# Side-chain replacements in a nanobody designed against cobalt-precorrin 5A hydrolase

The chosen site on cobalt-precorrin 5A hydrolase from Azospirillaceae posed a problem of mixed chemistry. Along a helix and the adjoining loop, aspartates and arginines lay among small polar and aliphatic side chains, all of which a binder had to accommodate within a short stretch. The structures and the changes in binding described here were predicted by computation, and none was confirmed by measurement.

Target sequence: MVGRPLIAGIGCRRGTSLAALSSALNDALANADRTRVDLTALASWTGKGDEPGLLALAEGWGLPLHLLDSDALTAQPVSQPSAAVTTLTGLPSVAEAAARATAGPNARPLLPRHVVGGVVVALVEGT

Starting nanobody: QVQLQESGGGLVQAGGSLRLSCAASGNPRLLNTMGWYRQAPGKEREFVAAILSSGRTVYADSVKGRFTISRDNAKNTVYLQMNSLKPEDTAVYYCASIKYDYWGQGTQVTVSS

Computed backbone of the complex, before any changes:
Amino acid sequence: MVGRPLIAGIGCRRGTSLAALSSALNDALANADRTRVDLTALASWTGKGDEPGLLALAEGWGLPLHLLDSDALTAQPVSQPSAAVTTLTGLPSVAEAAARATAGPNARPLLPRHVVGGVVVALVEGT
Amino acid sequence: QVQLQESGGGLVQAGGSLRLSCAASGNPRLLNTMGWYRQAPGKEREFVAAILSSGRTVYADSVKGRFTISRDNAKNTVYLQMNSLKPEDTAVYYCASIKYDYWGQGTQVTVSS
Repeated sequence: MVGRPLIAGIGCRRGTSLAALSSALNDALANADRTRVDLTALASWTGKGDEPGLLALAEGWGLPLHLLDSDALTAQPVSQPSAAVTTLTGLPSVAEAAARATAGPNARPLLPRHVVGGVVVALVEGT
Repeated sequence: QVQLQESGGGLVQAGGSLRLSCAASGNPRLLNTMGWYRQAPGKEREFVAAILSSGRTVYADSVKGRFTISRDNAKNTVYLQMNSLKPEDTAVYYCASIKYDYWGQGTQVTVSS
């Protein structure tokens, strides 16, 4: 029996360390009563495609990393748009939007926006 | 409302062990997902371990295999068994009711080389 996919959307500043990303992701998972083994993928914006910490997180956790472009992100119906994220990227709520785009239509947010140490995590469940 | 009190910290040589305890009181509905965090001098507080309402456990990579979180619901107490301690584990350790943002005062753990 394959469970529903759980996607973690990640927003972070340039240069964010693997340690900071891992700590934020574990904290978000615990807040949603989930663990690392529940995750099926990570998601973020294409502008983060060369971030060493994010790439190392995906590799170390054995997860595919889906990078969504601006069009895919702006198409998503996010729960809590962020003015600060919008100002920095021109896009509302990168973490939730990336997770929803990856999870597919009818995705259900378990944790739409969780911020720890400057890292934004969203946890979204697909069908 | 909950109150959390950590104990069991101290000074230990590298390779040694300590067991931290977190005695919890108050509304049991607020004590379902519990965790341990730590903060070393000059660093941000970081996640160490959690025990979910289901009993499933989560660990930071830096402690996995060395630390074990557990709880005794009859005593409303959460434990962190810390084995194979390293100087890098030196920090103030905090117990938390994760989903409701309740925190203890912290207990110091110092691991000497």

Numbering was sequential along each chain rather than by an antibody scheme. Each round made one replacement in the reference, the best design up to that point. In the starting model, the binder's three CDR loops met the target between Ala30 and Asp38, while framework residues Tyr37, Phe47 and Asp61 reached target Asp27, Ser23 and Arg36, respectively.

## CDR contacts with target Asp33 and Asp38

Round 1 introduced T33W in CDR1, where the binder's threonine had hydrogen-bonded to target Asp33. The replacement was predicted to be severely detrimental to binding. No reliable complex emerged, perhaps because the indole was too bulky to stand in for a small hydroxyl group.

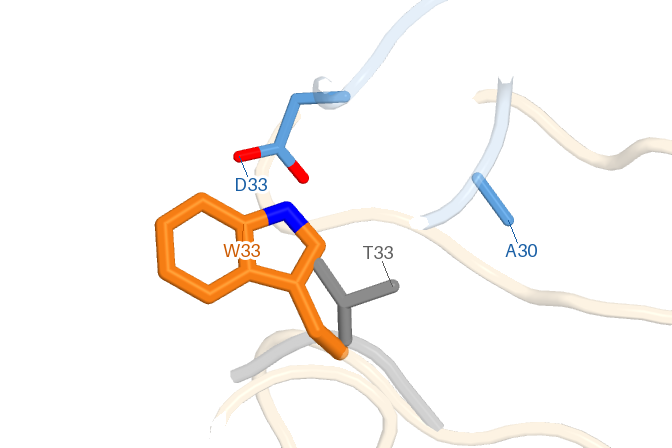
T33W overlaid on the reference pose near target Ala30 and Asp33, with the old side chain gray, the new one orange and target residues blue. Dashes in these pictures mark polar contacts in a single prediction; only those that persist from model to model count as bonds in the text.

In round 2, L52I altered a CDR2 leucine that had rested against target Ala30, Asp33 and Arg34. The variant probably bound about as strongly as the reference and was not retained. Isoleucine exchanged the Ala30 contact for one with target Thr35, and binder Ser53 gained hydrogen bonds to Asp33, including one through the backbone. These gains and losses may have cancelled.

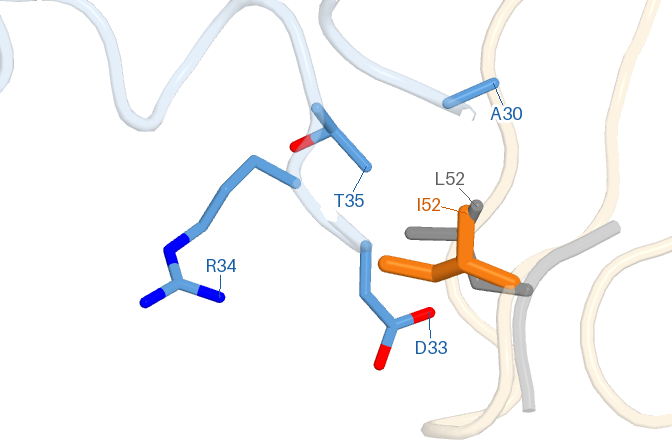
L52I with target Ala30, Asp33, Arg34 and Thr35.

Round 3 applied R56S to the CDR2 arginine that had lain against target Thr35 and formed a salt bridge with Asp38. The prediction marked it as a heavy loser for binding. The binder could not be placed with confidence, plausibly because serine had neither the reach nor the charge to engage Asp38.

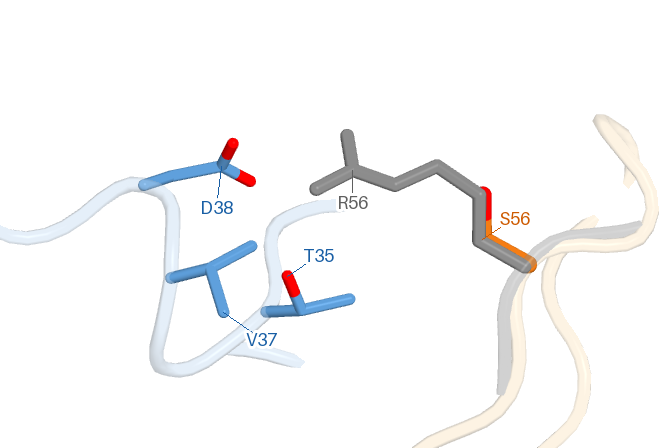
R56S overlaid on the reference pose near target Thr35, Val37 and Asp38.

Round 4 moved to CDR3 with K99N, replacing a lysine that had contacted target Asn31 and paired with Asp33. The computed call was much worse. The binding mode became uncertain, suggesting that a short neutral amide could not substitute for the salt bridge.

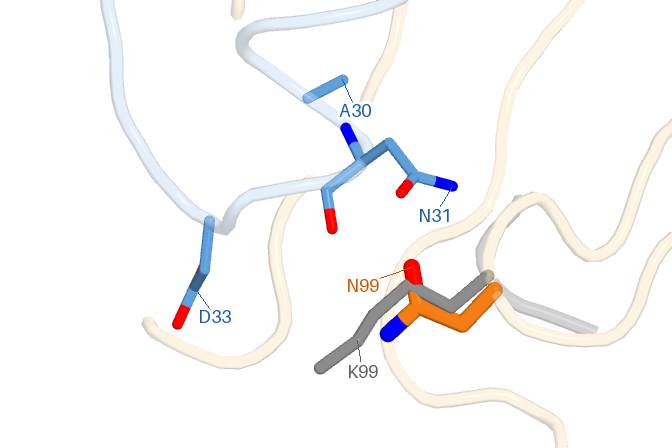
K99N with target Ala30, Asn31 and Asp33.

In round 5, L52T put threonine in place of the binder leucine beside target Ala30, Asp33 and Arg34. This was predicted to harm binding greatly, and it yielded no dependable pose. Threonine branches like the tolerated isoleucine, so its smaller size and greater polarity were the likelier causes.

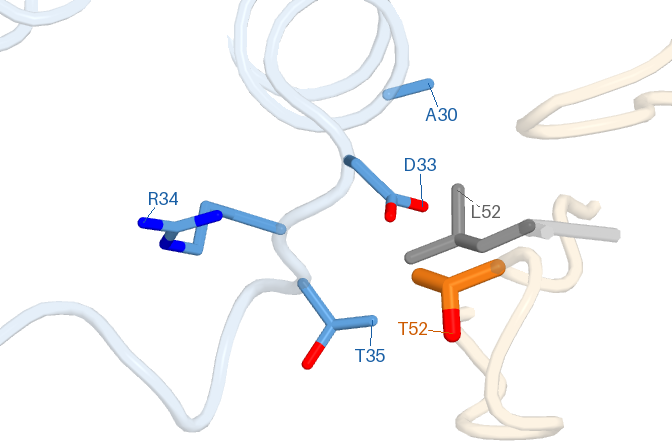
L52T with target Ala30, Asp33, Arg34 and Thr35.

Round 6 made T33Y at the CDR1 hydrogen bond to target Asp33. The variant probably bound far less strongly, and its orientation was unresolved. Tyrosine kept a hydroxyl but carried it much farther from the backbone, so, as with tryptophan, size was the likely obstacle.

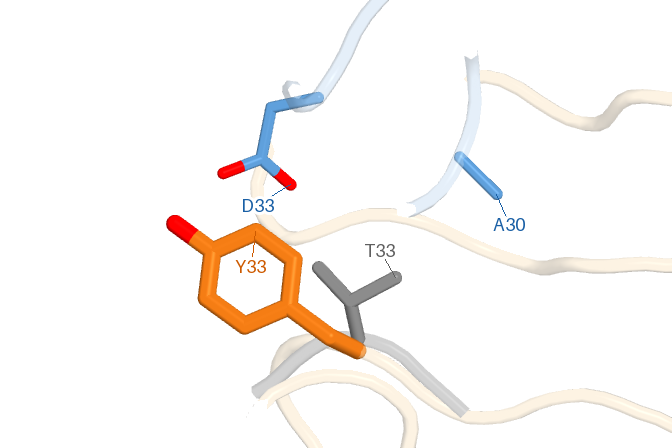
T33Y overlaid on the reference pose near target Ala30 and Asp33.

## CDR2 along the target loop

Round 7 introduced S53P at a CDR2 serine that had only grazed target Asp33. Proline emerged as a major loser for predicted binding, with no trustworthy complex. So light a contact did not explain this, although proline may have distorted the loop by restricting its backbone and removing an amide hydrogen.

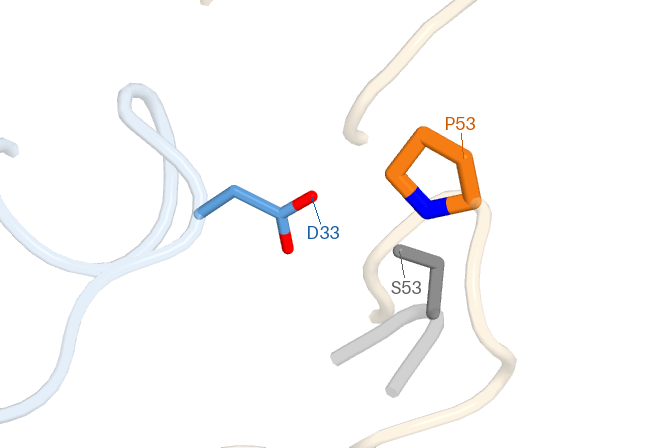
S53P with target Asp33.

Round 8 applied S53K to the same serine at the fringe of target Asp33. The computed call was better, and this variant became the reference. Lysine also made only marginal contact with Asp33, so no new bond accounted for the gain. Longer-range attraction to the carboxylate was one possible reason.

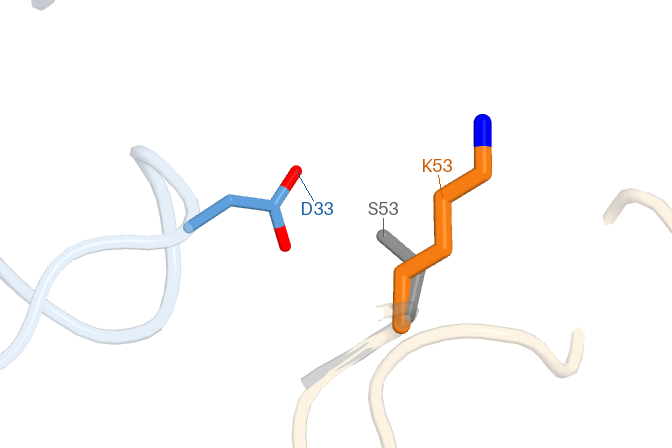
S53K with target Asp33.

In round 9, R56Y replaced the binder arginine, which in the new reference hydrogen-bonded to target Thr35 as well as lying against it and pairing with Asp38. The replacement was predicted to be highly detrimental. No convincing pose was found, implying that bulk and a hydroxyl did not compensate for the missing charge.

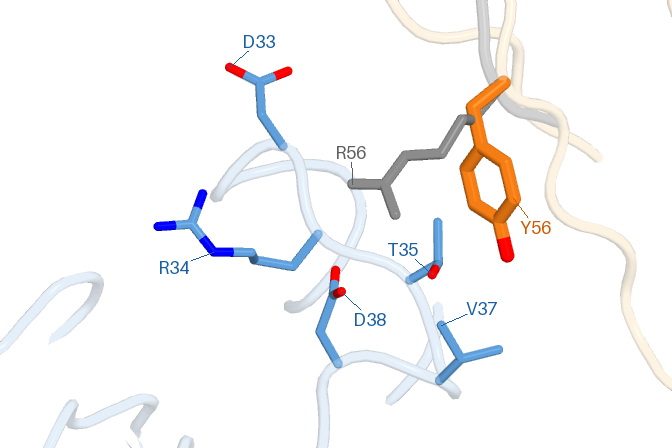
R56Y overlaid on the reference pose near target Asp33, Arg34, Thr35 and Asp38.

Round 10 made V58F at a CDR2 valine that had leaned on target Thr35. The variant probably bound much more weakly. Its placement on the target was undetermined, and the rigid ring may have been too large for the space beside the loop.

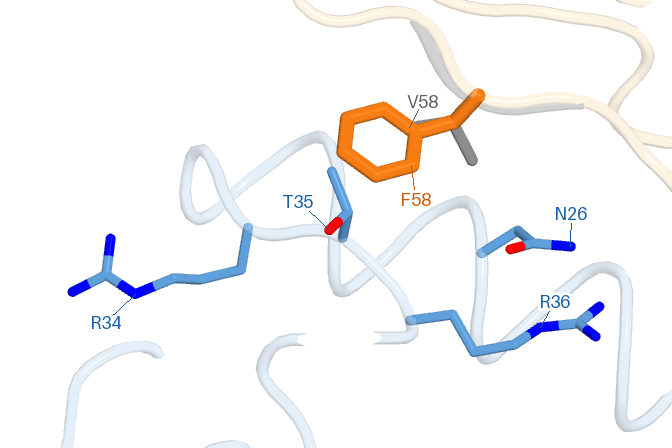
V58F overlaid on the reference pose near target Asn26, Arg34, Thr35 and Arg36.

Round 11 tested R56N at the binder's link to target Thr35 and Asp38. It was a pronounced loser in the prediction and gave no settled complex. Asparagine can donate hydrogen bonds, but like serine and tyrosine it is uncharged, which pointed again to the salt bridge.

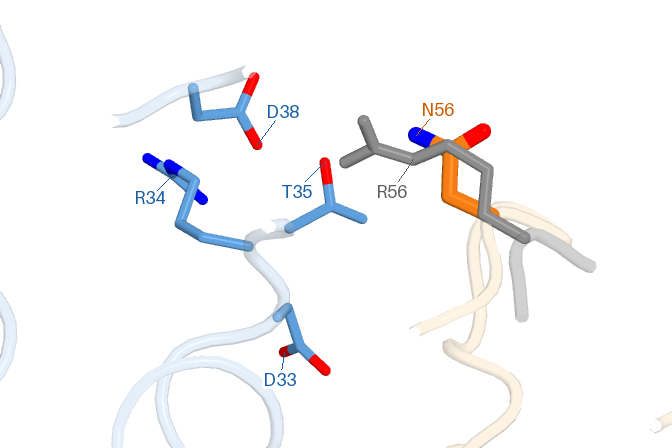
R56N with target Asp33, Arg34, Thr35 and Asp38.

In round 12, K53D reversed the charge of the binder lysine that skirted target Asp33. The computed call was far worse, and the pose was no longer well defined. Repulsion between the two carboxylates would fit both this result and the earlier benefit of lysine.

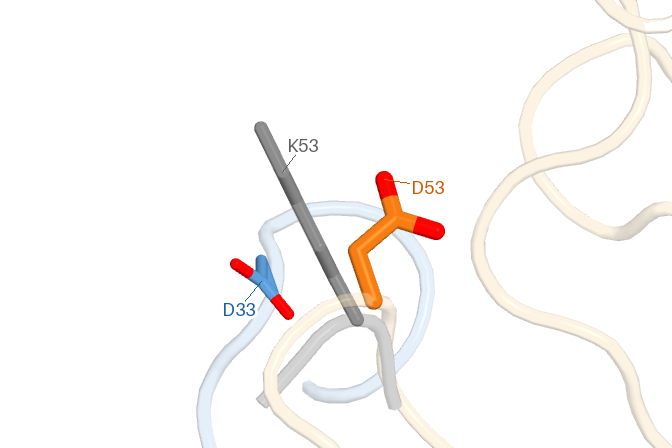
K53D with target Asp33.

## CDR3 and the outer end of CDR2

Round 13 introduced K99Y at the CDR3 lysine that met target Asn31 and Asp33. The replacement was predicted to impair binding severely. No credible arrangement was obtained, presumably because a neutral phenol could not reproduce the ion pair with Asp33.

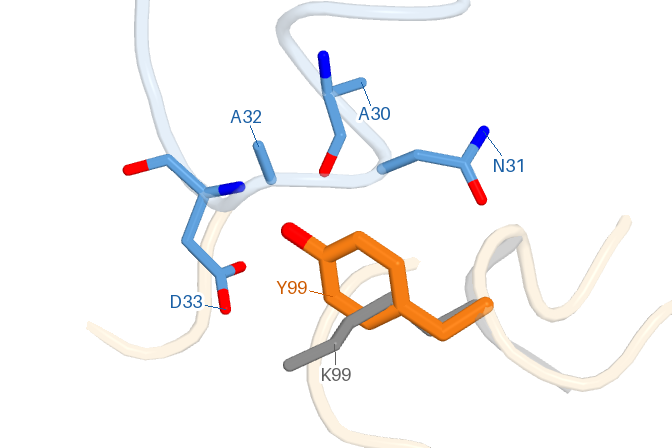
K99Y overlaid on the reference pose near target Ala30, Asn31, Ala32 and Asp33.

Round 14 applied K99I to the same contacts with target Asn31 and Asp33. This variant probably bound far less strongly and could not be positioned reliably. Isoleucine offered hydrocarbon surface, as the lysine stem had, but nothing to complement the carboxylate.

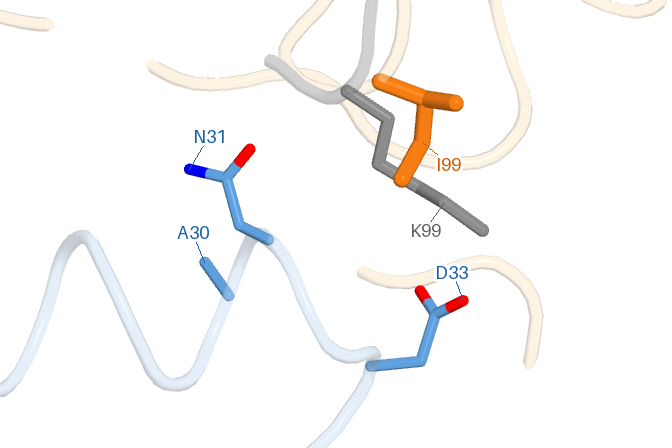
K99I overlaid on the reference pose near target Ala30, Asn31 and Asp33.

In round 15, Y59R changed a CDR2 tyrosine that had just brushed target Asn26. It was a loser for predicted binding, though by less than the Lys99 replacements. Arginine made no persistent contact with the target. Since tyrosine had made so little, the contacts left the decline largely unexplained.

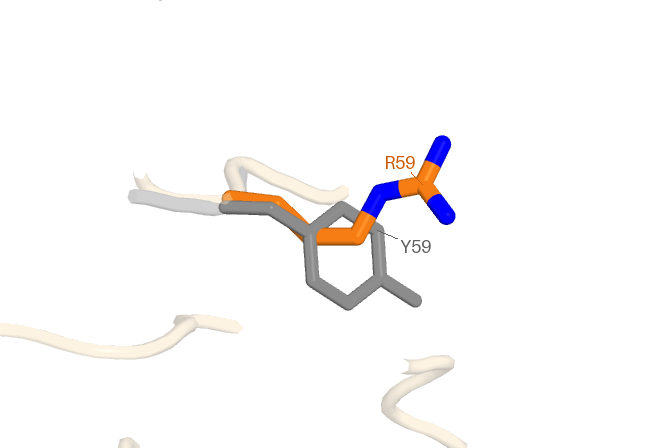
Y59R, with no target residue close enough to be drawn.

Round 16 made K99R, keeping a positive charge where the binder lysine had touched target Asn31 and bridged to Asp33. The computed call was much worse, with no secure binding mode. Charge alone was therefore apparently insufficient, and the broad guanidinium group may not have fitted where lysine's compact tip did.

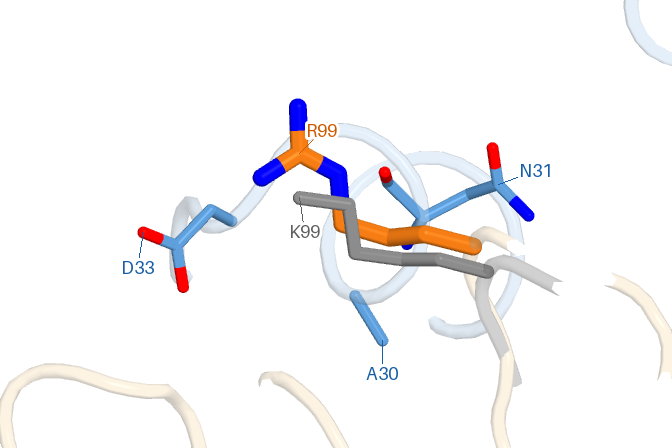
K99R with target Ala30, Asn31 and Asp33.

## CDR2 at the junction of helix and loop

Round 17 repeated L52I, now next to binder Lys53, with the leucine still against target Ala30, Asp33 and Arg34. The replacement was predicted to be beneficial and was carried into the reference. Isoleucine kept all of these partners, while binder Lys53 gained a backbone hydrogen bond to Asp33 and binder Val58 reached target Asn26. The branched side chain may have seated CDR2 more closely. The contrast with round 2 suggested that its value depended on the neighbouring residue.

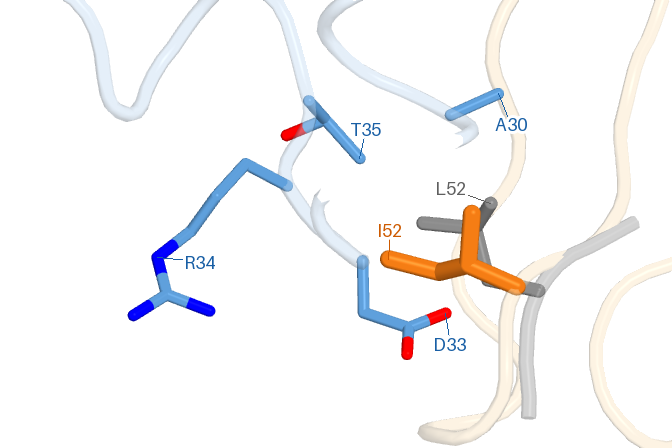
L52I with target Ala30, Asp33, Arg34 and Thr35.

In round 18, I52F placed a ring at this binder contact with target Ala30, Asp33 and Arg34. The variant probably bound far more weakly, and the model gave no firm pose. Together with the threonine result, this suggested a space suited to a medium-sized aliphatic group.

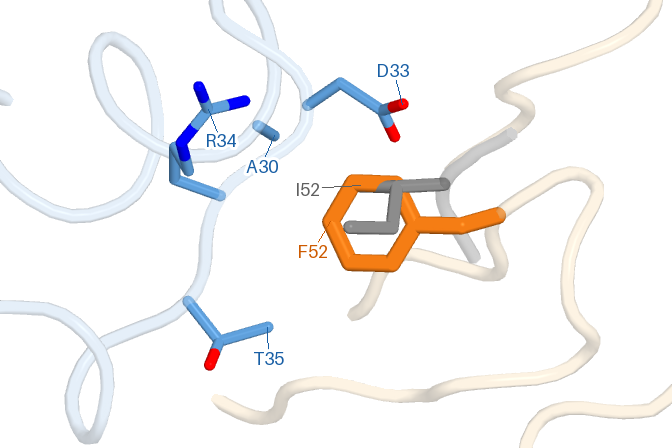
I52F with target Ala30, Asp33, Arg34 and Thr35.

Round 19 introduced V58I at the binder valine that now lay against target Asn26 and Thr35. It was a strong winner for predicted binding and became the reference. Isoleucine retained both contacts and extended to target Leu29 and Ala30. One additional carbon probably filled a nonpolar gap that could not accommodate phenylalanine.

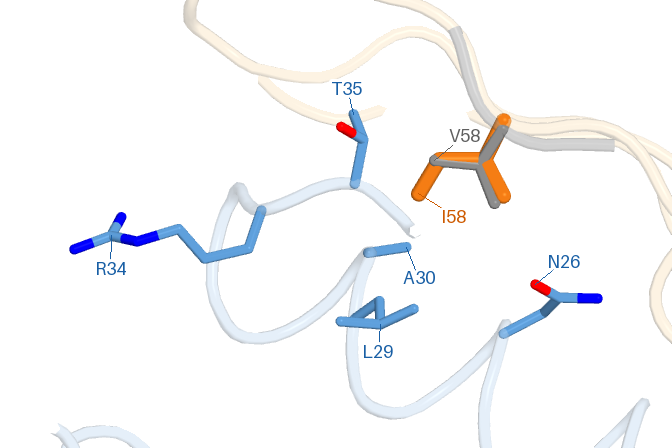
V58I with target Asn26, Leu29, Ala30, Arg34 and Thr35.

## The resulting interface

The best design overall carried L52I+S53K+V58I, all in CDR2. It was predicted to bind far better than the starting nanobody, with a confidently modelled interface.

Final nanobody: QVQLQESGGGLVQAGGSLRLSCAASGNPRLLNTMGWYRQAPGKEREFVAAIIKSGRTIYADSVKGRFTISRDNAKNTVYLQMNSLKPEDTAVYYCASIKYDYWGQGTQVTVSS

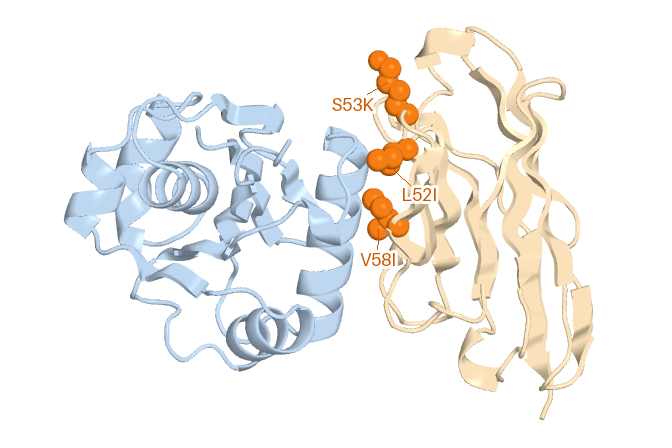
The final complex, with the target pale blue, the binder pale orange and the side chains that differ from the start shown as orange spheres.

The predictions favored specific partners for the target's aspartates: binder Thr33 and Lys99 for Asp33, and binder Arg56 for Asp38. None of the substitutes tried at these positions was tolerated, even arginine for lysine. Lysine was also preferred at binder position 53, near Asp33. Nonpolar contact was best supplied by isoleucine at binder position 52, when accompanied by Lys53, and at position 58, against target Asn26, Leu29, Ala30 and Thr35.

Binder Tyr37, Phe47, Asp61 and Ile98 also held target contacts in both the starting and final models, but were never varied. The predictions disfavored aromatic rings at binder positions 33, 52, 56, 58 and 99, threonine at 52, proline or aspartate at 53, arginine at 59, and any loss of positive charge at 56 or 99.